# Reworking a Minibinder for a Pseudomonas Autoinducer Binding Domain

The target is an autoinducer binding domain-containing protein from Pseudomonas, and the sequence used here may be one domain of it.

Target sequence: MKCRTIEHWQRLSDLPAMLDALPDITNELGFRFHDFSFCSPGHHVESGNLPAGAPALIHAALELSAPHQQGSELPLFWTPEIFAATPDMWARAQAMGLTHGWVQPLHDGTARSSLALLRPDASVSAAELYEKAAIVIWVGKQLHRAAAQAGHGGSSV

The starting design is a 64-residue minibinder, and it serves as the reference.

Starting design: MSDKIFREMIEALISMAKKAMKYKSPEEREKVLKAIEKYEKNKDGPRGEHEEIERILLDFLIDD

Co-folded model of the target and the binder:
């Protein structure tokens, strides 16, 4: 399969096209699964290639994190510590192949989103984090902007 | 990676850093504020200078 690059992806201008290309971006970043979630008054987007039921685990992880409940945009690393009080949720995540990765949130007034990138087999080292964090944050921001624009103009479709 | 995308990545880090400043020490805030100021004054500057600024932003945003 022809690999799509960040350079190609950035030329896409609308949310559906960006989401269609997101699996290729996910794989180029070294992850197997992705989930993008956007929420604003009257407008919701959920898109990804996660197994059934898995998006609820992503949202639960953000709800269980005290900094992220308070609006932190720092990366949430996908580790068992997220579910220390609810180990059955971690067991379910692992059974789905959701063992390593990260969730990148963004808060923008009354709108919020998250981009989850997950994989079954390799932890995210500090070196990988420094290599990829800016790209992941930027991708999440482009998706957030496109989702917000689609909601603003989506009533006219 | 194009220079346009790289600058947009830096600006995304800056936006996030501004929101995170309230959780950081005055010394950490001063260092990142100087990096932001340097970037804003020289947006068309050499990529190597912007890579240094990127590292400062990442150090600020990523806990040890």
């Amino acid at each position: 399969m022809k690999c799509r690059t960040i350079e190609h992806w950035q030329r896409l201008s609308d949310l559906p096209a960006m989401l269609d290309a997101l699996p290729d971006i996910t794989n180029e970043l070294g992850f197997r699964f992705h989930d993008f979630s956007f929420c604003s008054p009257g407008h919701h987007v959920e898109s990804g290639n996660l197994p059934a039921g898995a998006p609820a685990l992503i949202h639960a992880a953000l709800e269980l994190s005290a900094p992220h409940q308070q609006g932190s945009e720092l990366p949430l690393f996908w580790t068992p510590e997220i579910f220390a009080a609810t180990p059955d949720m971690w067991a379910r995540a692992q059974a789905m192949g959701l063992t390593h990765g990260w969730v990148q949130p963004l808060h923008d007034g009354t709108a919020r989103s998250s981009l989850a990138l997950l994989r079954p087999d390799a932890s995210v080292s500090a070196a990988e984090l420094y290599e990829k964090a800016a790209i992941v944050i930027w991708v999440g921001k482009q998706l957030h902007r496109a989702a917000a624009q689609a909601g603003h103009g989506g009533s006219s479709v | 990676m194009s220079d346009k995308i790289f600058r947009e990545m830096i600006e995304a880090l800056i936006s996030m850093a501004k929101k995170a400043m309230k959780y950081k020490s005055p010394e950490e805030r001063e260092k990142v504020l100087k990096a932001i100021e340097k970037y804003e004054k020289n947006k068309d500057g050499p990529r190597g200078e912007h890579e240094e600024i990127e590292r400062i932003l990442l150090d600020f945003l990523i806990d040890d």

No laboratory measurements inform what follows: the structures and the binding outcomes are all computed.

In the starting model, the binder lays two of its helices against the target. Helix 1 carries most of the contact. Its I5 rests on the target's I6, E7, Q10 and W138, while E8 hydrogen-bonds to W138. Further along, M9 and L13 meet the target's A134, and M16 covers E73 and I137. K19 forms a salt bridge with the target's E73, and its side chain hydrogen-bonds to the backbone of H107. Ahead of the helix, the backbones of M1 and S2 hydrogen-bond to the target's E7. Helix 3 adds a second patch, where R55, L58, D59 and I62 gather around the target's Y130 and L61 sits on L74.

## M to E at position 1, K to L at position 4

This variant makes both substitutions near the start of the chain, and it is expected to be a weaker binder than the reference. In the reference, M1 hydrogen-bonds through its backbone to the target's E7, and K4 only grazes Q10. E1 keeps just a marginal contact with E7, and L4 has no lasting one. A likely reason is charge: E1 puts a second acid beside the target's own. The reference stays.

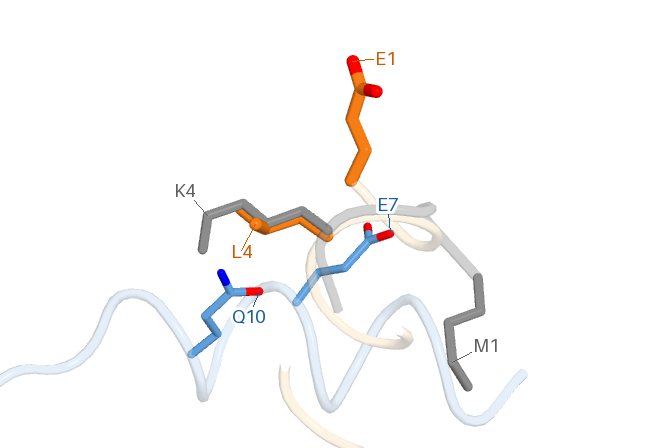
M to E at position 1 and K to L at position 4, near the target's E7 and Q10, with the old side chains gray, the new ones orange and the target's residues blue. Only one of the repeated predictions is pictured each time, with dashes for its possible hydrogen bonds; some don't hold up in repeat predictions, and the text doesn't count them.

## M to A at position 1, K to R at position 19

With alanine at position 1 and arginine at position 19, the variant is predicted to bind more weakly. A1 loses the backbone hydrogen bond to the target's E7. R19 still packs against E73 and keeps the salt bridge, but it no longer hydrogen-bonds to the backbone of H107, and it now lies near K141, another positive charge. The lost H107 bond may matter, though the two substitutions cannot be separated. The reference is unchanged.

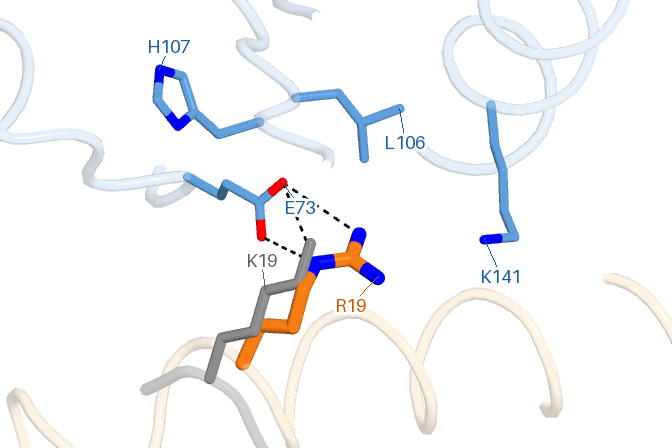
K to R at position 19, with the target's E73, L106, H107 and K141.

## S to T at position 2, K to R at position 19

Here arginine at position 19 comes with threonine at position 2, and the pair is predicted to weaken binding. R19 holds the salt bridge to the target's E73 but gives up both its packing there and the bond to the H107 backbone. T2 has only a slight contact with E7, where S2 had a backbone hydrogen bond, and M1 loses its own bond to E7 as well. Arginine matches lysine's charge but not its shape, which may be why the H107 contact fails again. The reference carries on as before.

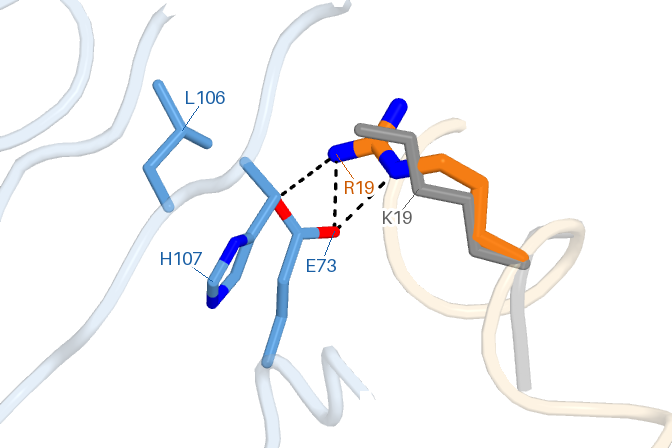
K to R at position 19, with the target's E73, L106 and H107.

## I to A at position 5, L to I at position 13, M to L at position 16, L to F at position 61

Four greasy positions change at once, and the variant is expected to be a much weaker binder. In the reference, I5 touches the target's I6, E7, Q10 and W138, L13 touches A134, M16 covers E73 and I137, and L61 rests on L74. The model of the variant gives no dependable placement, so its new contacts cannot be read. Alanine's small side chain probably leaves much of I5's surface uncovered, but nothing here isolates that loss. The reference stays.

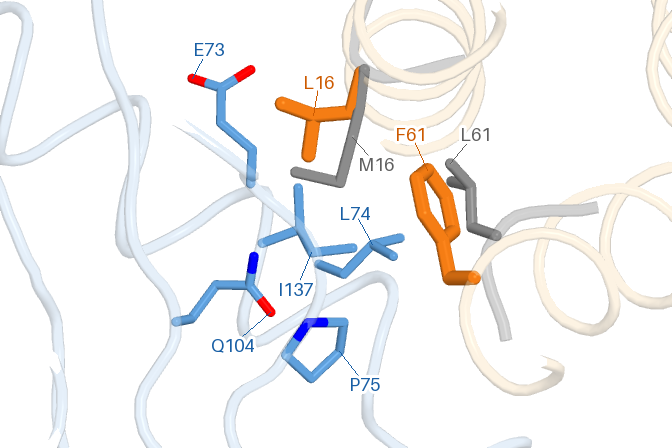
M to L at position 16 and L to F at position 61, with the target's E73, L74, P75, Q104 and I137.

## S to P at position 15, M to Y at position 16

Two neighbors in helix 1 change, and the pair is predicted to be strongly harmful. S15 makes only light contact with the target's K141, whereas M16 packs against E73 and I137. Where the new side chains would sit is unclear, because the modelled complex is not reliable. Proline fits poorly in the middle of a helix, so it may disturb the surface that carries most of the interface. The reference is kept.

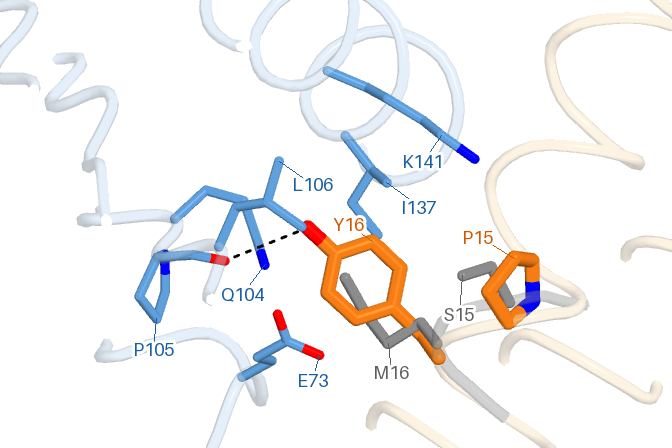
S to P at position 15 and M to Y at position 16, with the target's E73, Q104, P105, L106, I137 and K141.

## S to G at position 2, E to H at position 8

Glycine at position 2 and histidine at position 8 together are predicted to weaken binding severely. S2 had a backbone hydrogen bond to the target's E7, and E8 both packed against W138 and hydrogen-bonded to it. The variant's binding arrangement is too uncertain to show what replaces them. Histidine lacks glutamate's acidic group, which may cost the W138 contact, although glycine could also contribute. The reference does not move.

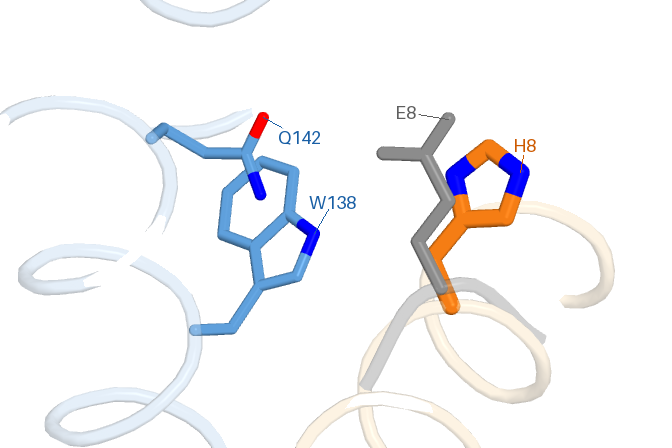
E to H at position 8, with the target's W138 and Q142.

## K to Q at position 4, M to L at position 16

This variant pairs glutamine at position 4 with leucine at position 16, and it is predicted to bind more tightly. Q4 has no steady contact with the target, and K4 had little. L16 covers the same two target residues as M16 did, E73 and I137. Leucine is greasy like methionine but less flexible, which may suit this spot, though the contact list alone does not explain the gain. Both substitutions enter the new reference.

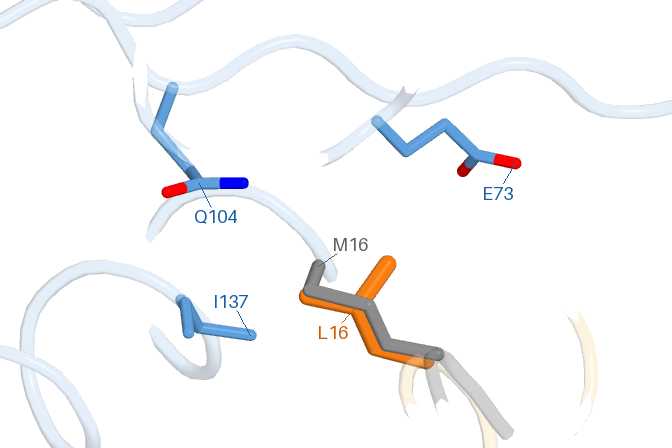
M to L at position 16, with the target's E73, Q104 and I137.

## S to D at position 15, K to T at position 19, E to P at position 54, D to G at position 59

These four substitutions span helices 1 and 3, and the variant is expected to be a far weaker binder. K19 had its salt bridge to the target's E73 and its bond to the H107 backbone, while D59 hydrogen-bonded to Y130 and packed on it. S15 and E54 contributed little. No trustworthy arrangement emerges for the variant. Threonine carries no charge, so it cannot replace the salt bridge, but any of the four could share the blame. The reference stays.

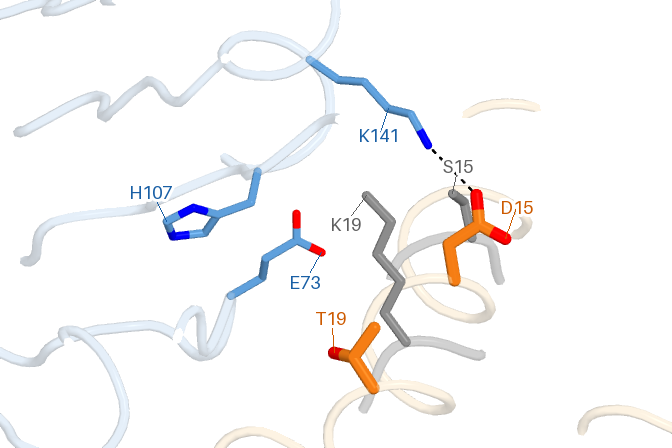
S to D at position 15 and K to T at position 19, with the target's E73, H107 and K141.

## I to L at position 5, K to A at position 41

Leucine at position 5 and alanine at position 41 are predicted to be harmless, leaving binding about the same. L5 still packs against the target's E7, Q10 and W138, though it loses I6, and E8 gains a hydrogen bond to Q10. Position 41, in helix 2, has no steady target contact before or after. Leucine and isoleucine are equally greasy and the same size, which probably explains the small effect. With no clear gain, the reference is retained.

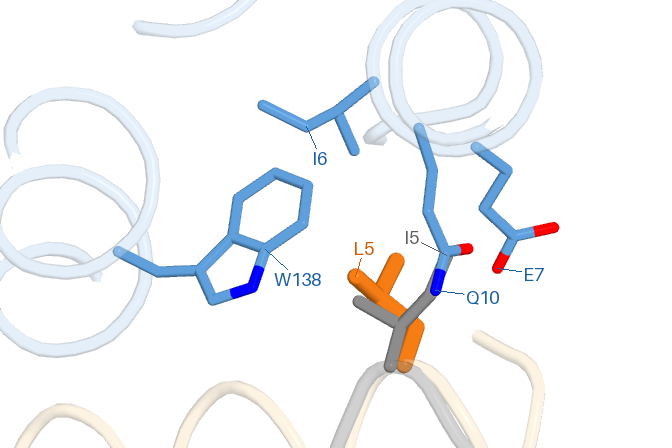
I to L at position 5, with the target's I6, E7, Q10 and W138.

## E to I at position 8, I to G at position 62

One substitution falls in each main contact helix, and together they are predicted to be very harmful. E8 hydrogen-bonds to the target's W138 and packs on it, and I62 packs on L129 and Y130. The variant's new contacts cannot be read with any confidence. Isoleucine's side chain cannot hydrogen-bond, so the E8 link to W138 would be lost, while glycine strips position 62 of its side chain. The variant does not tell us which matters more. The reference remains.

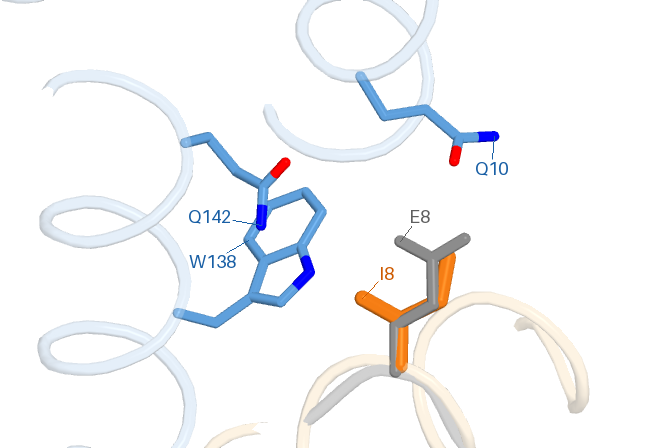
E to I at position 8, with the target's Q10, W138 and Q142.

## A to S at position 20, Y to F at position 23

Serine at position 20 and phenylalanine at position 23 are together predicted to strengthen binding. S20 packs on the target's L74, which A20 only brushed. F23, in the loop after helix 1, reaches Q70 and G71 as well as the S72 that Y23 already touched, and nearby K24 now packs on L74. M1 loses its backbone bond to E7, so that bond is not essential to a gain. Phenylalanine lacks tyrosine's polar hydroxyl and may settle more closely here. Both substitutions join the reference.

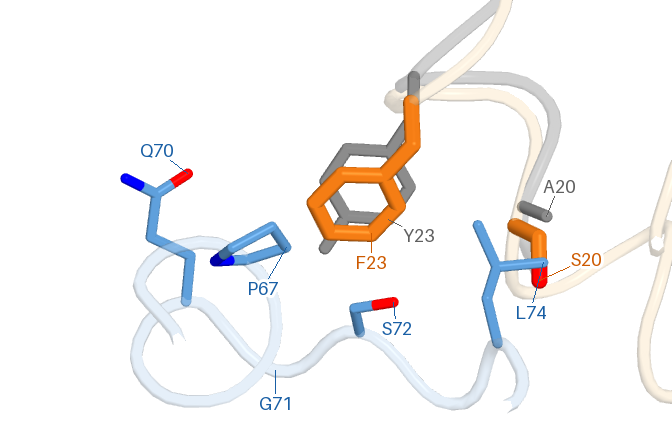
A to S at position 20 and Y to F at position 23, with the target's P67, Q70, G71, S72 and L74.

## K to Y at position 19, D to W at position 59

Two large aromatic side chains arrive, and the variant is expected to be a much weaker binder. Y19 still packs on the target's E73 but loses the salt bridge and the bond to the H107 backbone. W59 stays against Y130 without D59's hydrogen bond, and R55 loses its contact with Y130. New contacts from L58 to A133 and from I62 to F77 do not make up for this. Tyrosine has no positive charge to offer E73, a plausible part of the loss. The reference holds.

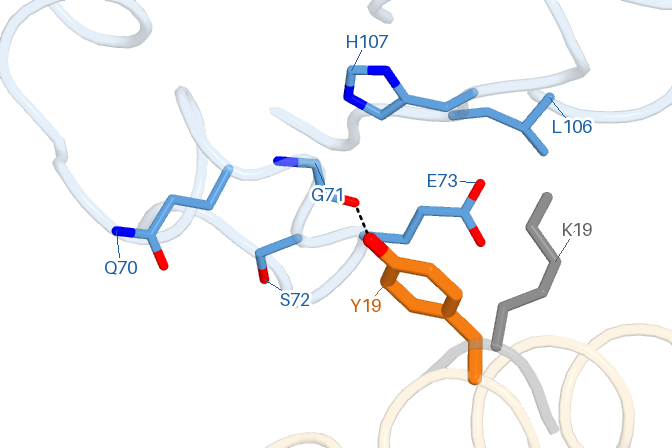
K to Y at position 19, with the target's Q70, G71, S72, E73, L106 and H107.

## A to F at position 12, I to M at position 62

Phenylalanine at position 12 and methionine at position 62 are predicted to weaken binding greatly, even though several contacts are gained. F12 trades the target's W138 for L106, I137 and K141. M62 keeps L129 and A133 and adds P75 and F77, but it leaves Y130. Elsewhere, I5 loses I6, E8 loses its hydrogen bond to W138, and K19 no longer packs on E73. Phenylalanine is far bulkier than alanine and may push helix 1 out of place. The reference stays.

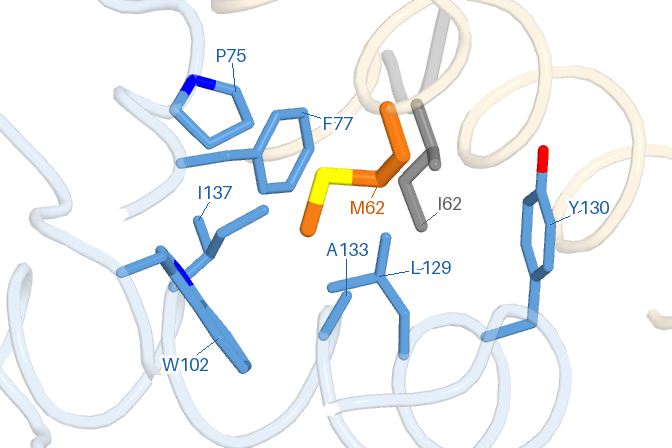
I to M at position 62, with the target's P75, F77, W102, L129, Y130, A133 and I137.

## I to H at position 5, E to F at position 54, L to V at position 58, D to Y at position 59

This variant changes position 5 and three positions in helix 3, and it is predicted to bind far more weakly. In the reference, I5 packs on the target's I6, E7 and Q10, L58 packs on Y130, and D59 hydrogen-bonds to Y130. E54 barely reaches A134. The variant has no settled modelled position, so its contacts remain unknown. Histidine is more polar than isoleucine and may suit this greasy spot poorly, but the cause is shared among four changes. The reference is unchanged.

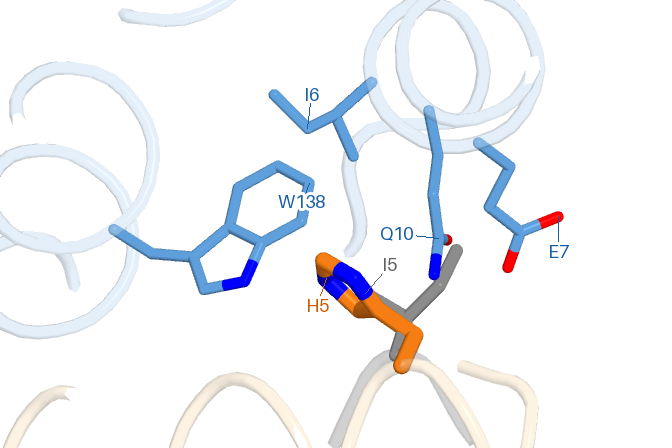
I to H at position 5, with the target's I6, E7, Q10 and W138.

## I to L at position 5, I to L at position 62

Leucine replaces isoleucine at two positions, and the variant is expected to be a stronger binder. L5 gives up the target's I6 but gains W138, keeping E7 and Q10. L62 keeps L129, Y130 and A133 and adds F77. The exchange preserves greasiness and size while changing shape, which may let both side chains cover more useful surface. Leucine at position 5 had little predicted effect alongside the change at position 41, but that does not prove position 62 supplies the gain. Both leucines are carried forward.

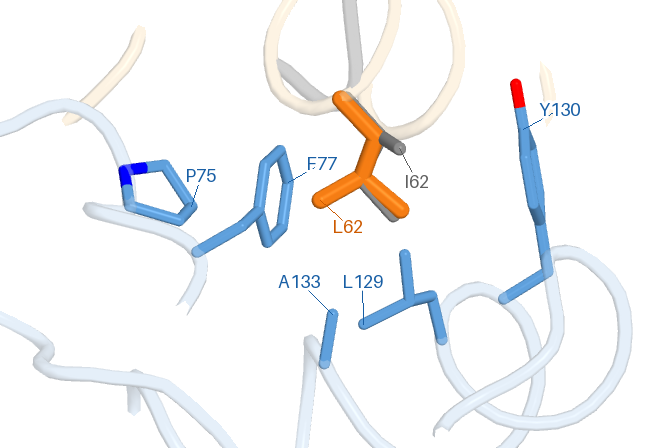
I to L at position 62, with the target's P75, F77, L129, Y130 and A133.

## L to Q at position 5, E to F at position 8

Glutamine at position 5 and phenylalanine at position 8 are together predicted to be very harmful. Q5 forms a hydrogen bond to the target's Q10 and still packs on E7, but it loses W138. F8 packs on Q10, yet E8's hydrogen bonds to Q10 and W138 are gone, as is its packing on W138. S2 also loses its backbone bond to E7. Phenylalanine's side chain cannot hydrogen-bond as glutamate's does, a likely contributor. The reference stays.

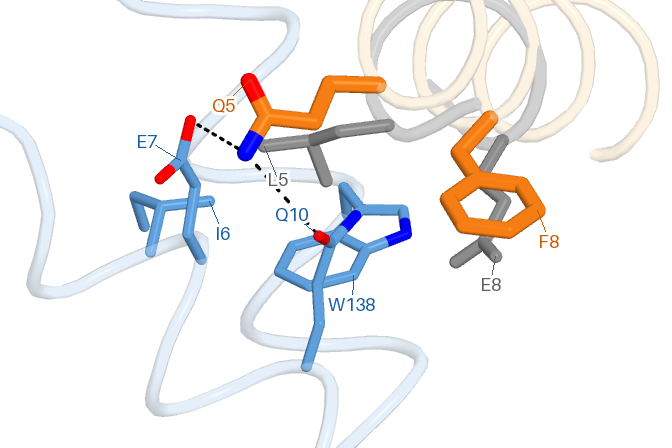
L to Q at position 5 and E to F at position 8, with the target's I6, E7, Q10 and W138.

## M to I at position 9, L to Y at position 13

Isoleucine at position 9 and tyrosine at position 13 are predicted to weaken binding by a wide margin. In the reference, M9 packs on the target's I135 and W138, and L13 packs on A134 and I137. The variant's placement is too doubtful to compare contacts. Tyrosine is larger than leucine and carries a polar hydroxyl, so it may not fit against these greasy residues. The pair leaves the effect of isoleucine at position 9 open. The reference is kept.

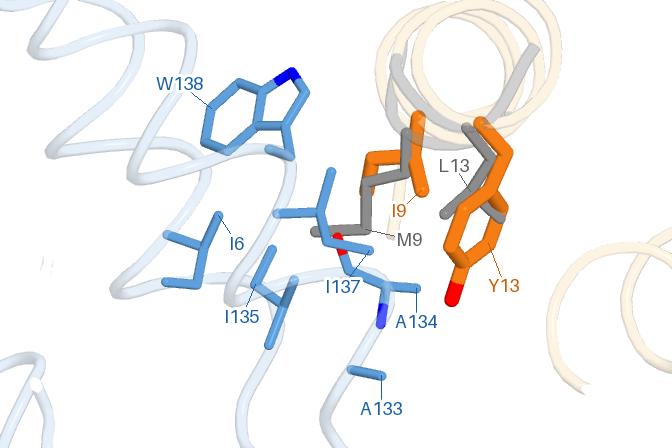
M to I at position 9 and L to Y at position 13, with the target's I6, A133, A134, I135, I137 and W138.

## Q to G at position 4, K to M at position 19

With glycine at position 4 and methionine at position 19, the variant is expected to be a far weaker binder. M19 still packs on the target's E73, but the salt bridge and the bond to the H107 backbone are both lost. Q4 had only a faint contact with Q10, and G4 has none that lasts. Methionine is long enough to reach but has no charge, which is the likelier problem. The reference stands.

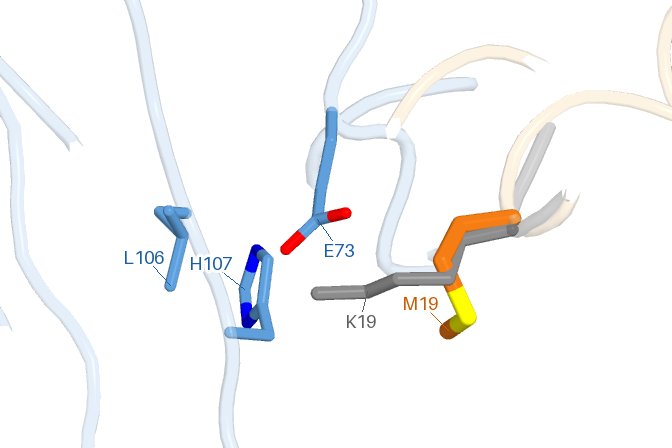
K to M at position 19, with the target's E73, L106 and H107.

## Q to S at position 4, M to I at position 9, K to R at position 22, D to Q at position 64

Four substitutions, spread from helix 1 to the end of the chain, are together predicted to strengthen binding. S4 hydrogen-bonds to the target's Q10, and I9 adds A134 to its contacts with I135 and W138. R22's side chain hydrogen-bonds to the backbone of Q70, while Q64 only grazes L74. E8 now packs on Q10 and L58 on A134, though L62 loses F77. Small polar serine may suit Q10 well, but the credit belongs to the group. All four enter the reference.

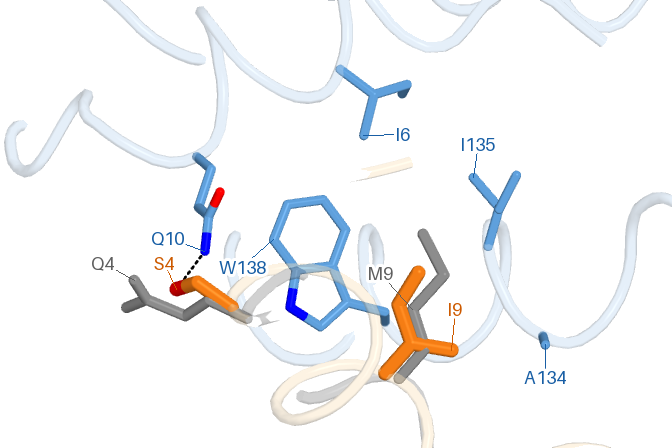
Q to S at position 4 and M to I at position 9, with the target's I6, Q10, A134, I135 and W138.

## The final design

The last variant is the best design overall.

Final design: MSDSLFREIIEALISLAKKSMRFKSPEEREKVLKAIEKYEKNKDGPRGEHEEIERILLDFLLDQ

It is predicted to bind far more tightly than the starting design, and its modelled interface is confident. Whether it binds in reality is unknown.

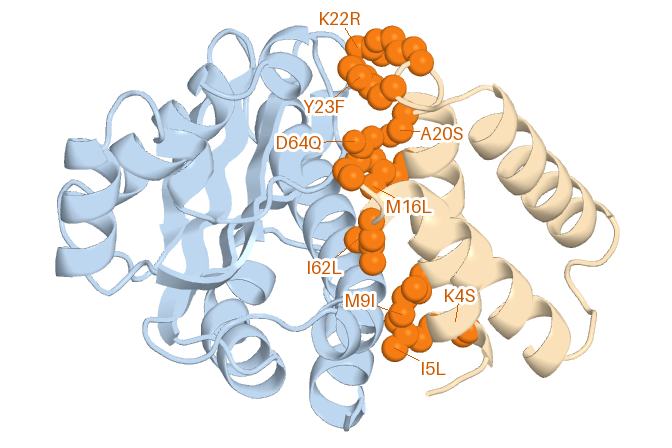
The whole final complex, with the target pale blue, the binder pale orange and the side chains that differ from the start shown as orange spheres.

## What this target wants from a binder

The predictions favor a greasy face on helix 1 with polar groups at chosen points. Position 5 wants a sizeable greasy side chain against the target's I6, E7, Q10 and W138: leucine and isoleucine serve, while alanine, histidine and glutamine appear only in variants predicted to be much weaker. Leucine at 13 and 16 and isoleucine at 9 complete that face, though isoleucine at 9 also appears in one pair with a poor predicted outcome.

Two charged residues look worth keeping. Glutamate at position 8 serves W138 and Q10, and every replacement tried falls in a variant predicted to be much weaker. Lysine at position 19 pairs with E73 and reaches the H107 backbone. Arginine there accompanies a predicted loss of binding, and uncharged replacements accompany much larger predicted losses. Each was tested with other changes, so the pattern is suggestive rather than proven.

In the loop, phenylalanine at 23 and arginine at 22 suit the stretch around Q70 to S72. On helix 3, leucine at 62 and aspartate at 59 suit the patch around Y130. The predictions advise against proline within the helices, bulk at position 12, and glycine or large aromatics at position 59, again with the doubt that comes from combined changes.